The target is a DUF3299 domain-containing protein from Gammaproteobacteria, possibly a single domain of it. Its binding site combines a hydrophobic patch, a proline-rich loop and an acidic helix.

Target sequence: MIRIAHLSAMLIFFSLNSIVNAVASGYKATEEDFVRWENAWDSLIPPGTYDFVPKDFHFELLFNPTFQSQLDEAGKVIDPSLEGQSVEIAGFMVPIEVRGEKVSQFLLVPEAGQCIHVPPPPLNQTLLVDTTTAPTPLRDLYQPIIVSGRLSVGSQSFDIADSGYSLVASEITTLNLGEDMIPVVPGADGDR

Starting minibinder, 91 residues: PTEAEKVMKKIFKLVDIIVEDPDNEEAKEEFLRLLKEKAFDPEVSRNLRILKMGAHRLLRARAIEKREPLREVIAALEDILDEVDEDERRQ

The two are predicted to dock like this:
Amino acid sequence: MIRIAHLSAMLIFFSLNSIVNAVASGYKATEEDFVRWENAWDSLIPPGTYDFVPKDFHFELLFNPTFQSQLDEAGKVIDPSLEGQSVEIAGFMVPIEVRGEKVSQFLLVPEAGQCIHVPPPPLNQTLLVDTTTAPTPLRDLYQPIIVSGRLSVGSQSFDIADSGYSLVASEITTLNLGEDMIPVVPGADGDR
Amino acid sequence: PTEAEKVMKKIFKLVDIIVEDPDNEEAKEEFLRLLKEKAFDPEVSRNLRILKMGAHRLLRARAIEKREPLREVIAALEDILDEVDEDERRQ
């Protein structure tokens, strides 16, 4: 019920359990924005890619090696028809090339808090973002950002993940999640 | 079947219920209770990490429709496994 709001930007919201300092200086998202960004992540997956997943899904299936392999192979499926399309999408920065406090290349991923115990996103849910012409400030692992640009289709491999898509960023904006949507960092205000 | 396997069978059933019927508070309470009670058994925690990893893959793949209840399950697994990790560091 209340979790409609939490459709919420669904992926971002939970990934930001520790969202810190919802500062008003960034872009303040609406519910419609979160739906639009969710749809953007969904659009990177060709229709039918996950049809092998049973409608009567049981979570014990996640322990099945054949199913795990099917998920892995499905995660590599990309849509070449997206070449050249404009996208605006929200996610989290995973730096690849850093020069001082600026980032010229990073992976955009749909969820914060990639720790050593969680798998990287599938190839079709990872975007290589190139900011070489206008490097952007390094962001904290849990700071959501909005990236706009034209999509290129093509796989690249990195130590931490593979990407199936890339873009040259035309705009990168800090996403302000506001108090109502995500808990503020307890430390700064919790002292009070 | 081992005690850990019995626990994991119960956990699978509870997660199936929670994701299909996210308004089932009894299932959520039992899930959380079982995690608190059993997650510190090394065989259980190992399997909970596999479950968490698989649930993340499923979520990030967008392979199922009811993604929000899945995020709640993942969050609970992350919370309890963080406690297990903390406990292990103290040993």

The patch centres on target Phe59 and Phe63, the loop includes Val118 and Pro119, and the helix carries Glu38 and Asp42. All structures and binding effects here are computed, not measured, and may be mistaken.

## Trial 1: Arg57 and Arg60

The swaps p.Arg57Ala and p.Arg60Lys alter binder helix 3. Arg57 forms a salt bridge with target Asp72, while Arg60 meets target Gln114, Pro121 and Pro122 and hydrogen-bonds to the Pro119 backbone. The predicted binding outlook is negative. Ala57 only grazes target Leu71, and Lys60 keeps just the backbone bond and the Pro121 contact. Either loss could be responsible.

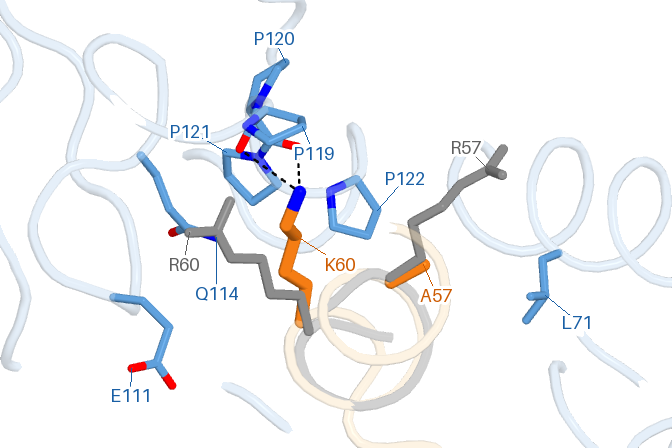
The swaps p.Arg57Ala and p.Arg60Lys, with old side chains gray, new ones orange and target residues, including Leu71 and Pro119, blue. In every panel, a dashed line is a polar contact in that particular model; the description keeps to bonds found in a majority of the models.

## Trial 2: Leu51

The swap p.Leu51Val shortens a helix 3 side chain resting on target Phe59 and Phe63. It sharply lowers predicted affinity relative to the starting design, still the baseline. Val51 reaches only Phe59 and the binder shifts, suggesting that spanning both rings takes leucine's length.

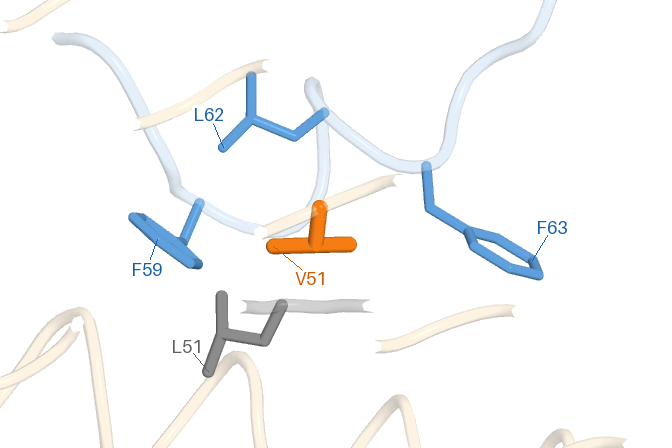
The swap p.Leu51Val with target Phe59, Leu62 and Phe63.

## Trial 3: His56

In helix 3, p.His56Lys replaces a ring lying against target Val118. The modelled association improves, and this variant becomes the baseline. The binder repositions, with Lys56 only brushing Val118. A flexible cation may suit the vicinity of target Glu111, but no new contact explains the gain.

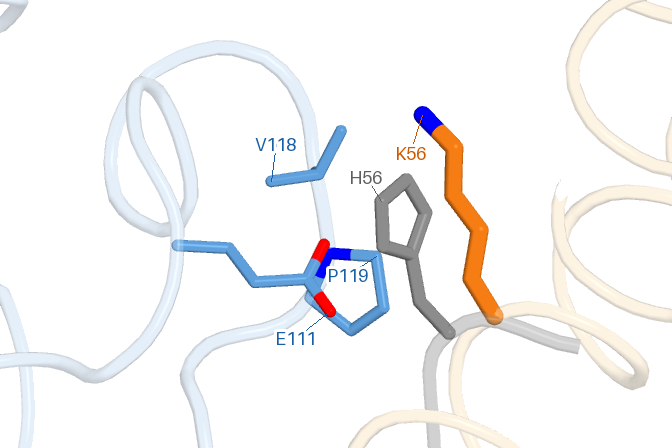
The swap p.His56Lys with target Glu111, Val118 and Pro119.

## Trial 4: Leu70

The swap p.Leu70Lys puts a charge where helix 4 touches target Phe59. Judged against the baseline, the predicted hold is looser. Lys70 still meets the ring, but the binder moves, and its Asp16 and Val19 lose contacts with Phe59. This hydrophobic spot probably prefers an uncharged neighbour.

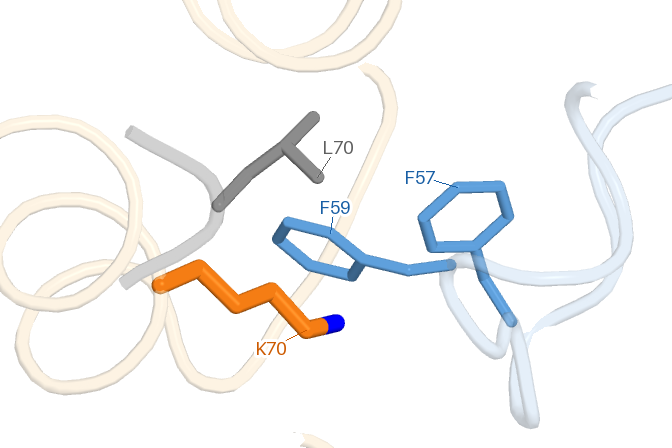
The swap p.Leu70Lys with target Phe57 and Phe59.

## Trial 5: Arg57 and Arg62

This trial pairs p.Arg57Ser with p.Arg62Lys. Binder Arg57 now rests on target Pro119. Arg62, in the loop after helix 3, forms salt bridges with target Glu38 and Asp42, lies against Trp41 and Ile45, and hydrogen-bonds to Gln125. The computed outlook is strongly negative. Ser57 has no stable partner, and Lys62 scarcely reaches Asp42. Lysine keeps the charge but may lack the reach and flat, multiply bonding tip needed here, although the two swaps' effects are not separated.

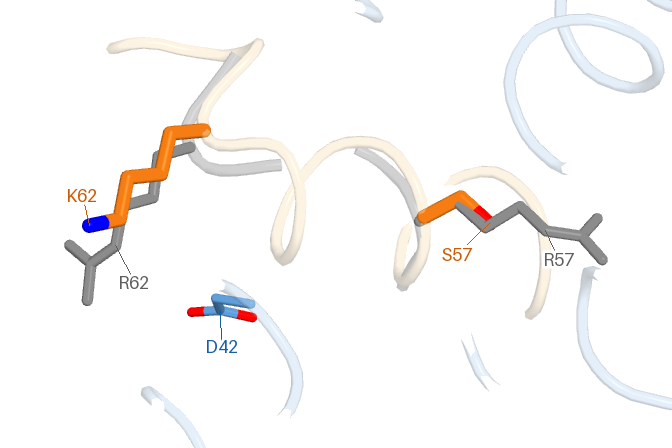
The swaps p.Arg57Ser and p.Arg62Lys with target Asp42, the old binder overlaid on the new pose.

## Trial 6: Arg57

Made alone, p.Arg57Ala trims the side chain lying on target Pro119. Predicted affinity falls far below the baseline. Ala57 just skims target Tyr50, and in the shifted complex binder Met53 and Leu58 leave target Val118 and Phe59, respectively. The long arginine apparently helps seat helix 3.

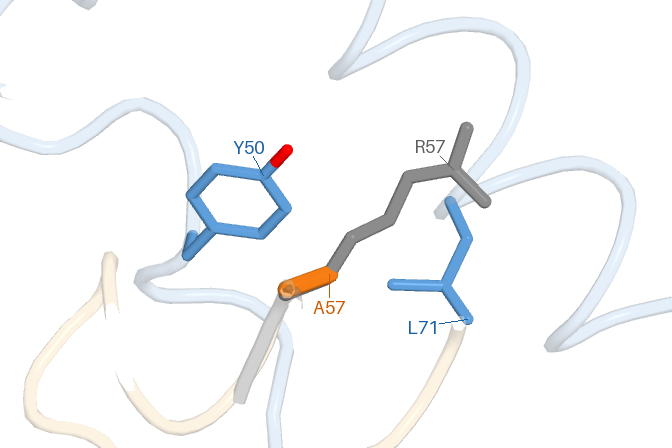
The swap p.Arg57Ala with target Tyr50 and Leu71, the old binder overlaid on the new pose.

## Trial 7: Phe12 and Ser45

Here p.Phe12Ile accompanies p.Ser45Ala. Phe12, in binder helix 1, touches target Glu60 and Phe63, whereas Ser45, in helix 3, has no lasting target contact. The association is predicted to improve, and both swaps join Lys56 in the baseline.

Ile12 keeps both partners and adds target Phe59, while Ala45 stays off the interface. Binder Arg60 gains a hydrogen bond to the target Ile116 backbone, though binder Lys9 loses its salt bridge to Glu60. Branched isoleucine may fit the patch better, and alanine may steady the helix, but neither is tested alone.

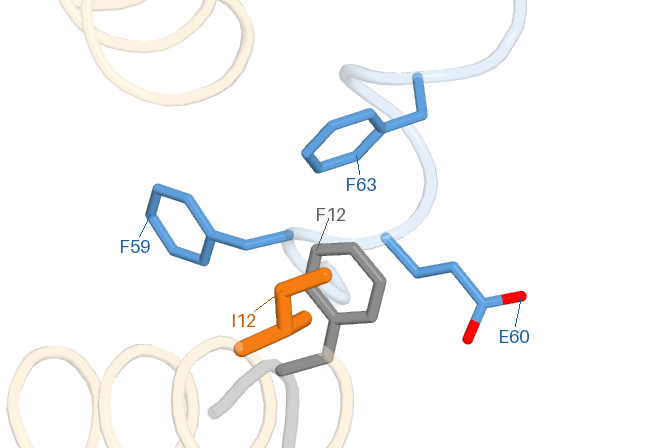
The swap p.Phe12Ile with target Phe59, Glu60 and Phe63.

## Trial 8: Arg67 and Glu78

In helix 4, p.Arg67Gly replaces a salt-bridge partner of target Glu38, and p.Glu78Asp shortens a residue with no regular target partner. The modelled hold is looser than the baseline's. Neither new residue engages the target, and the binder shifts. The lost charge pair and glycine's flexibility are plausible causes.

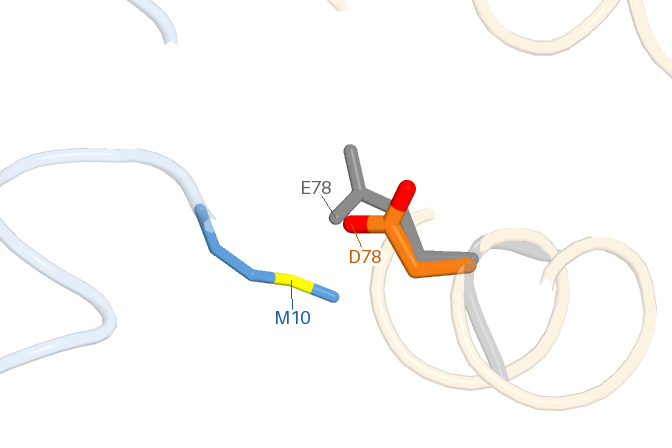
The swap p.Glu78Asp with target Met10, the old binder overlaid on the new pose.

## Trial 9: Ala75

The swap p.Ala75Gly removes a helix 4 methyl group that makes no sustained target contact. The predicted outlook is neutral, and the baseline stays. Gly75 is equally uninvolved, which probably explains the tolerance.

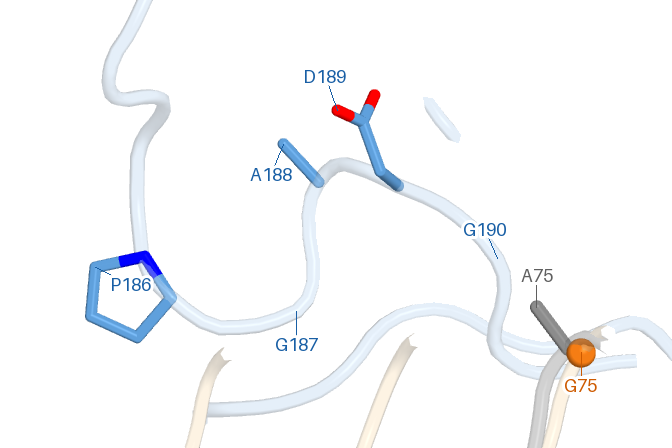
The swap p.Ala75Gly with target Pro186 through Gly190.

## Trial 10: Glu78

Now p.Glu78Asp is made alone, shortening the same unengaged glutamate. Computed affinity stays about level, and the swap is not retained. Asp78 touches target Gly190 to no evident benefit. This points to p.Arg67Gly as the likely liability in trial 8.

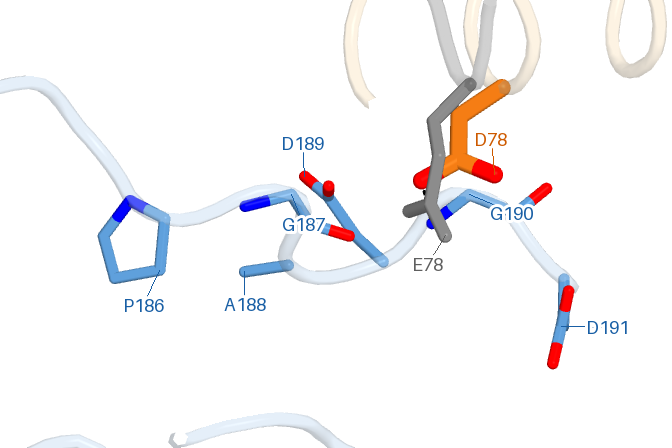
The swap p.Glu78Asp with target Pro186 through Asp191.

## Trial 11: Met8 and Leu58

The swaps are p.Met8Ser and p.Leu58Phe. In helix 1, Met8 lightly touches target Phe63; in helix 3, Leu58 nestles among target Phe57, Phe59, Leu62, Phe67 and Leu71. The modelled association deteriorates greatly. Phe58 gains target Tyr50 and Val53 but loses Phe59, Ser8 is disengaged, and helix 3 gives up contacts with the proline-rich loop. The larger ring may displace the helix, though Ser8 could contribute.

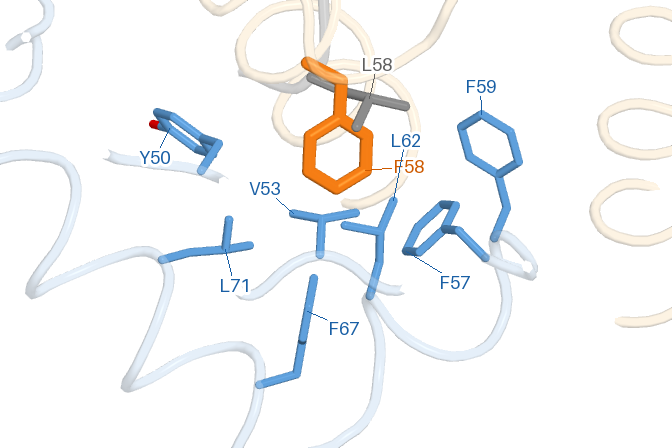
The swap p.Leu58Phe with target residues including Tyr50, Phe57 and Phe59, the old binder overlaid on the new pose.

## Trial 12: Glu78 again

The swap p.Glu78Leu makes this noncontacting helix 4 position hydrophobic. The predicted hold is much looser than the baseline's. Leu78 finds no stable partner, yet the binder moves, and its Asp16 loses a hydrogen bond to target His58. Since aspartate is tolerated, polarity or charge may matter, but local contacts offer no explanation.

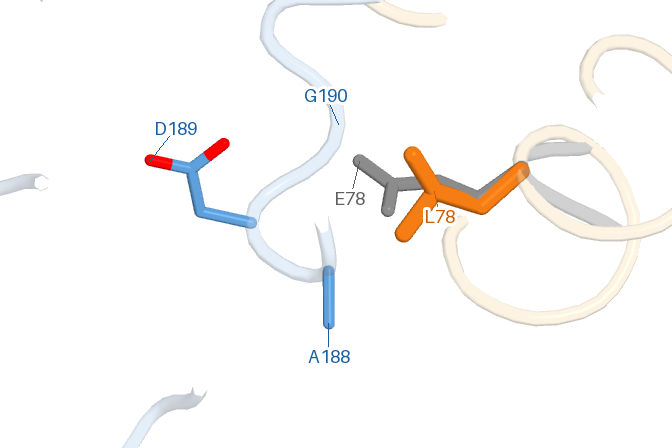
The swap p.Glu78Leu with target Ala188 through Gly190, the old binder overlaid on the new pose.

## Trial 13: Leu59

In helix 3, p.Leu59Tyr enlarges a residue lying against target Glu111. The computed outlook is negative. Tyr59 makes no persistent contact, and binder Met53 slips off target Val118 and Pro119. The rigid ring probably fits poorly in leucine's place.

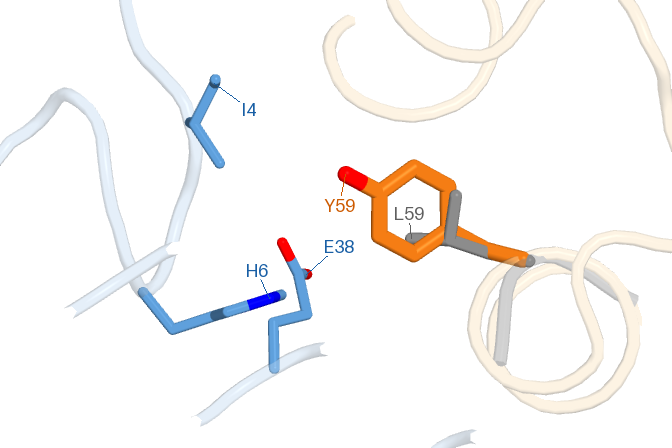
The swap p.Leu59Tyr with target Ile4, His6 and Glu38, the old binder overlaid on the new pose.

## Trial 14: Ala61

The swap p.Ala61Gln lengthens a small residue at the end of helix 3 that abuts target Tyr50. It greatly lowers predicted affinity. Gln61 hydrogen-bonds to Tyr50 and the target Leu71 backbone, but binder Met53, Lys56 and Arg57 lose contacts with the proline-rich loop. The new bonds seem not to repay the displacement.

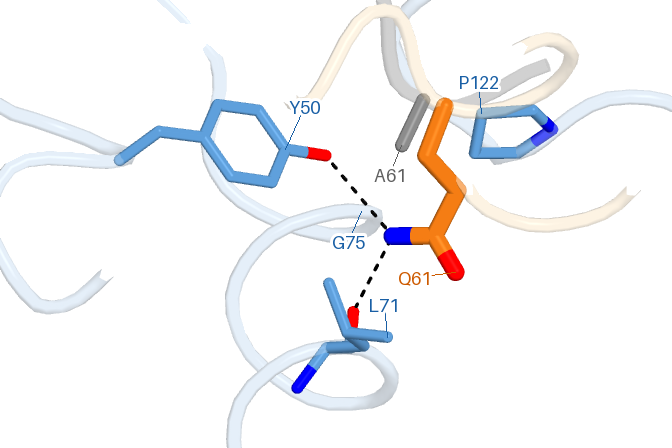
The swap p.Ala61Gln with target Tyr50, Leu71, Gly75 and Pro122.

## Trial 15: Ala61 and Ala63

Together, p.Ala61Leu and p.Ala63Leu enlarge the helix-end and loop alanines that touch target Tyr50. The predicted association deteriorates markedly. Both leucines still meet Tyr50, but binder Lys56 and Arg57 leave target Pro119, and binder Leu58 leaves target Phe67. As with glutamine, crowding is a likely cause, though position 63's share is unknown.

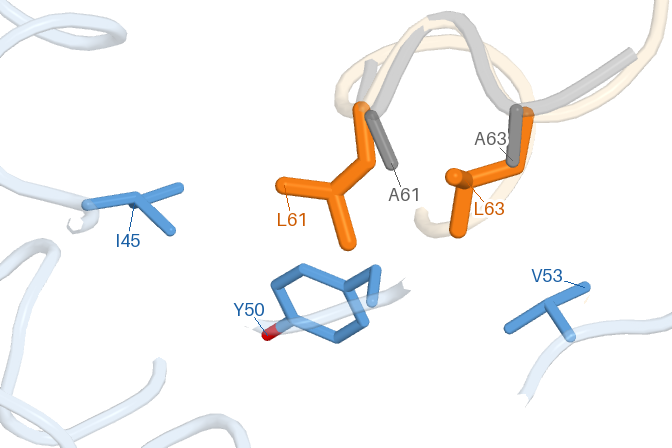
The swaps p.Ala61Leu and p.Ala63Leu with target Ile45, Tyr50 and Val53, the old binder overlaid on the new pose.

## What the predictions favor

The best design comes from trial 7 and carries p.Phe12Ile, p.Ser45Ala and p.His56Lys. It is predicted to bind far better than the starting design, with a confidently modelled interface.

Final sequence: PTEAEKVMKKIIKLVDIIVEDPDNEEAKEEFLRLLKEKAFDPEVARNLRILKMGAKRLLRARAIEKREPLREVIAALEDILDEVDEDERRQ

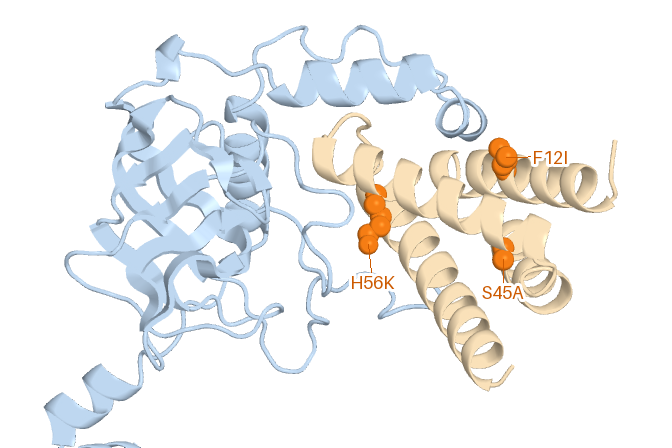
The final complex, with the target pale blue, the binder pale orange and the changed side chains as orange spheres.

Over the target's Phe59 and Phe63 patch, the predictions favor aliphatic binder residues: leucine at 51 and 70 and, on evidence from paired swaps, leucine at 58 and isoleucine at 12. Binder Asp16 adds hydrogen bonds at the patch's edge.

Near target Glu111 and the proline-rich loop, they favor binder Lys56, Arg57 and Leu59, with Arg60 bonding to the loop's backbone. The acidic helix appears best served by arginines at binder positions 62 and 67, and target Tyr50 by a small residue at 61 and perhaps 63.

The predictions disfavor shortening binder residues 51 or 57, putting lysine at 70, adding bulk at 59, 61 or probably 58, and replacing the acid at 78 with leucine. A new hydrogen bond or salt bridge is not expected to compensate when helix 3 loses its packing against target Val118 and Pro119.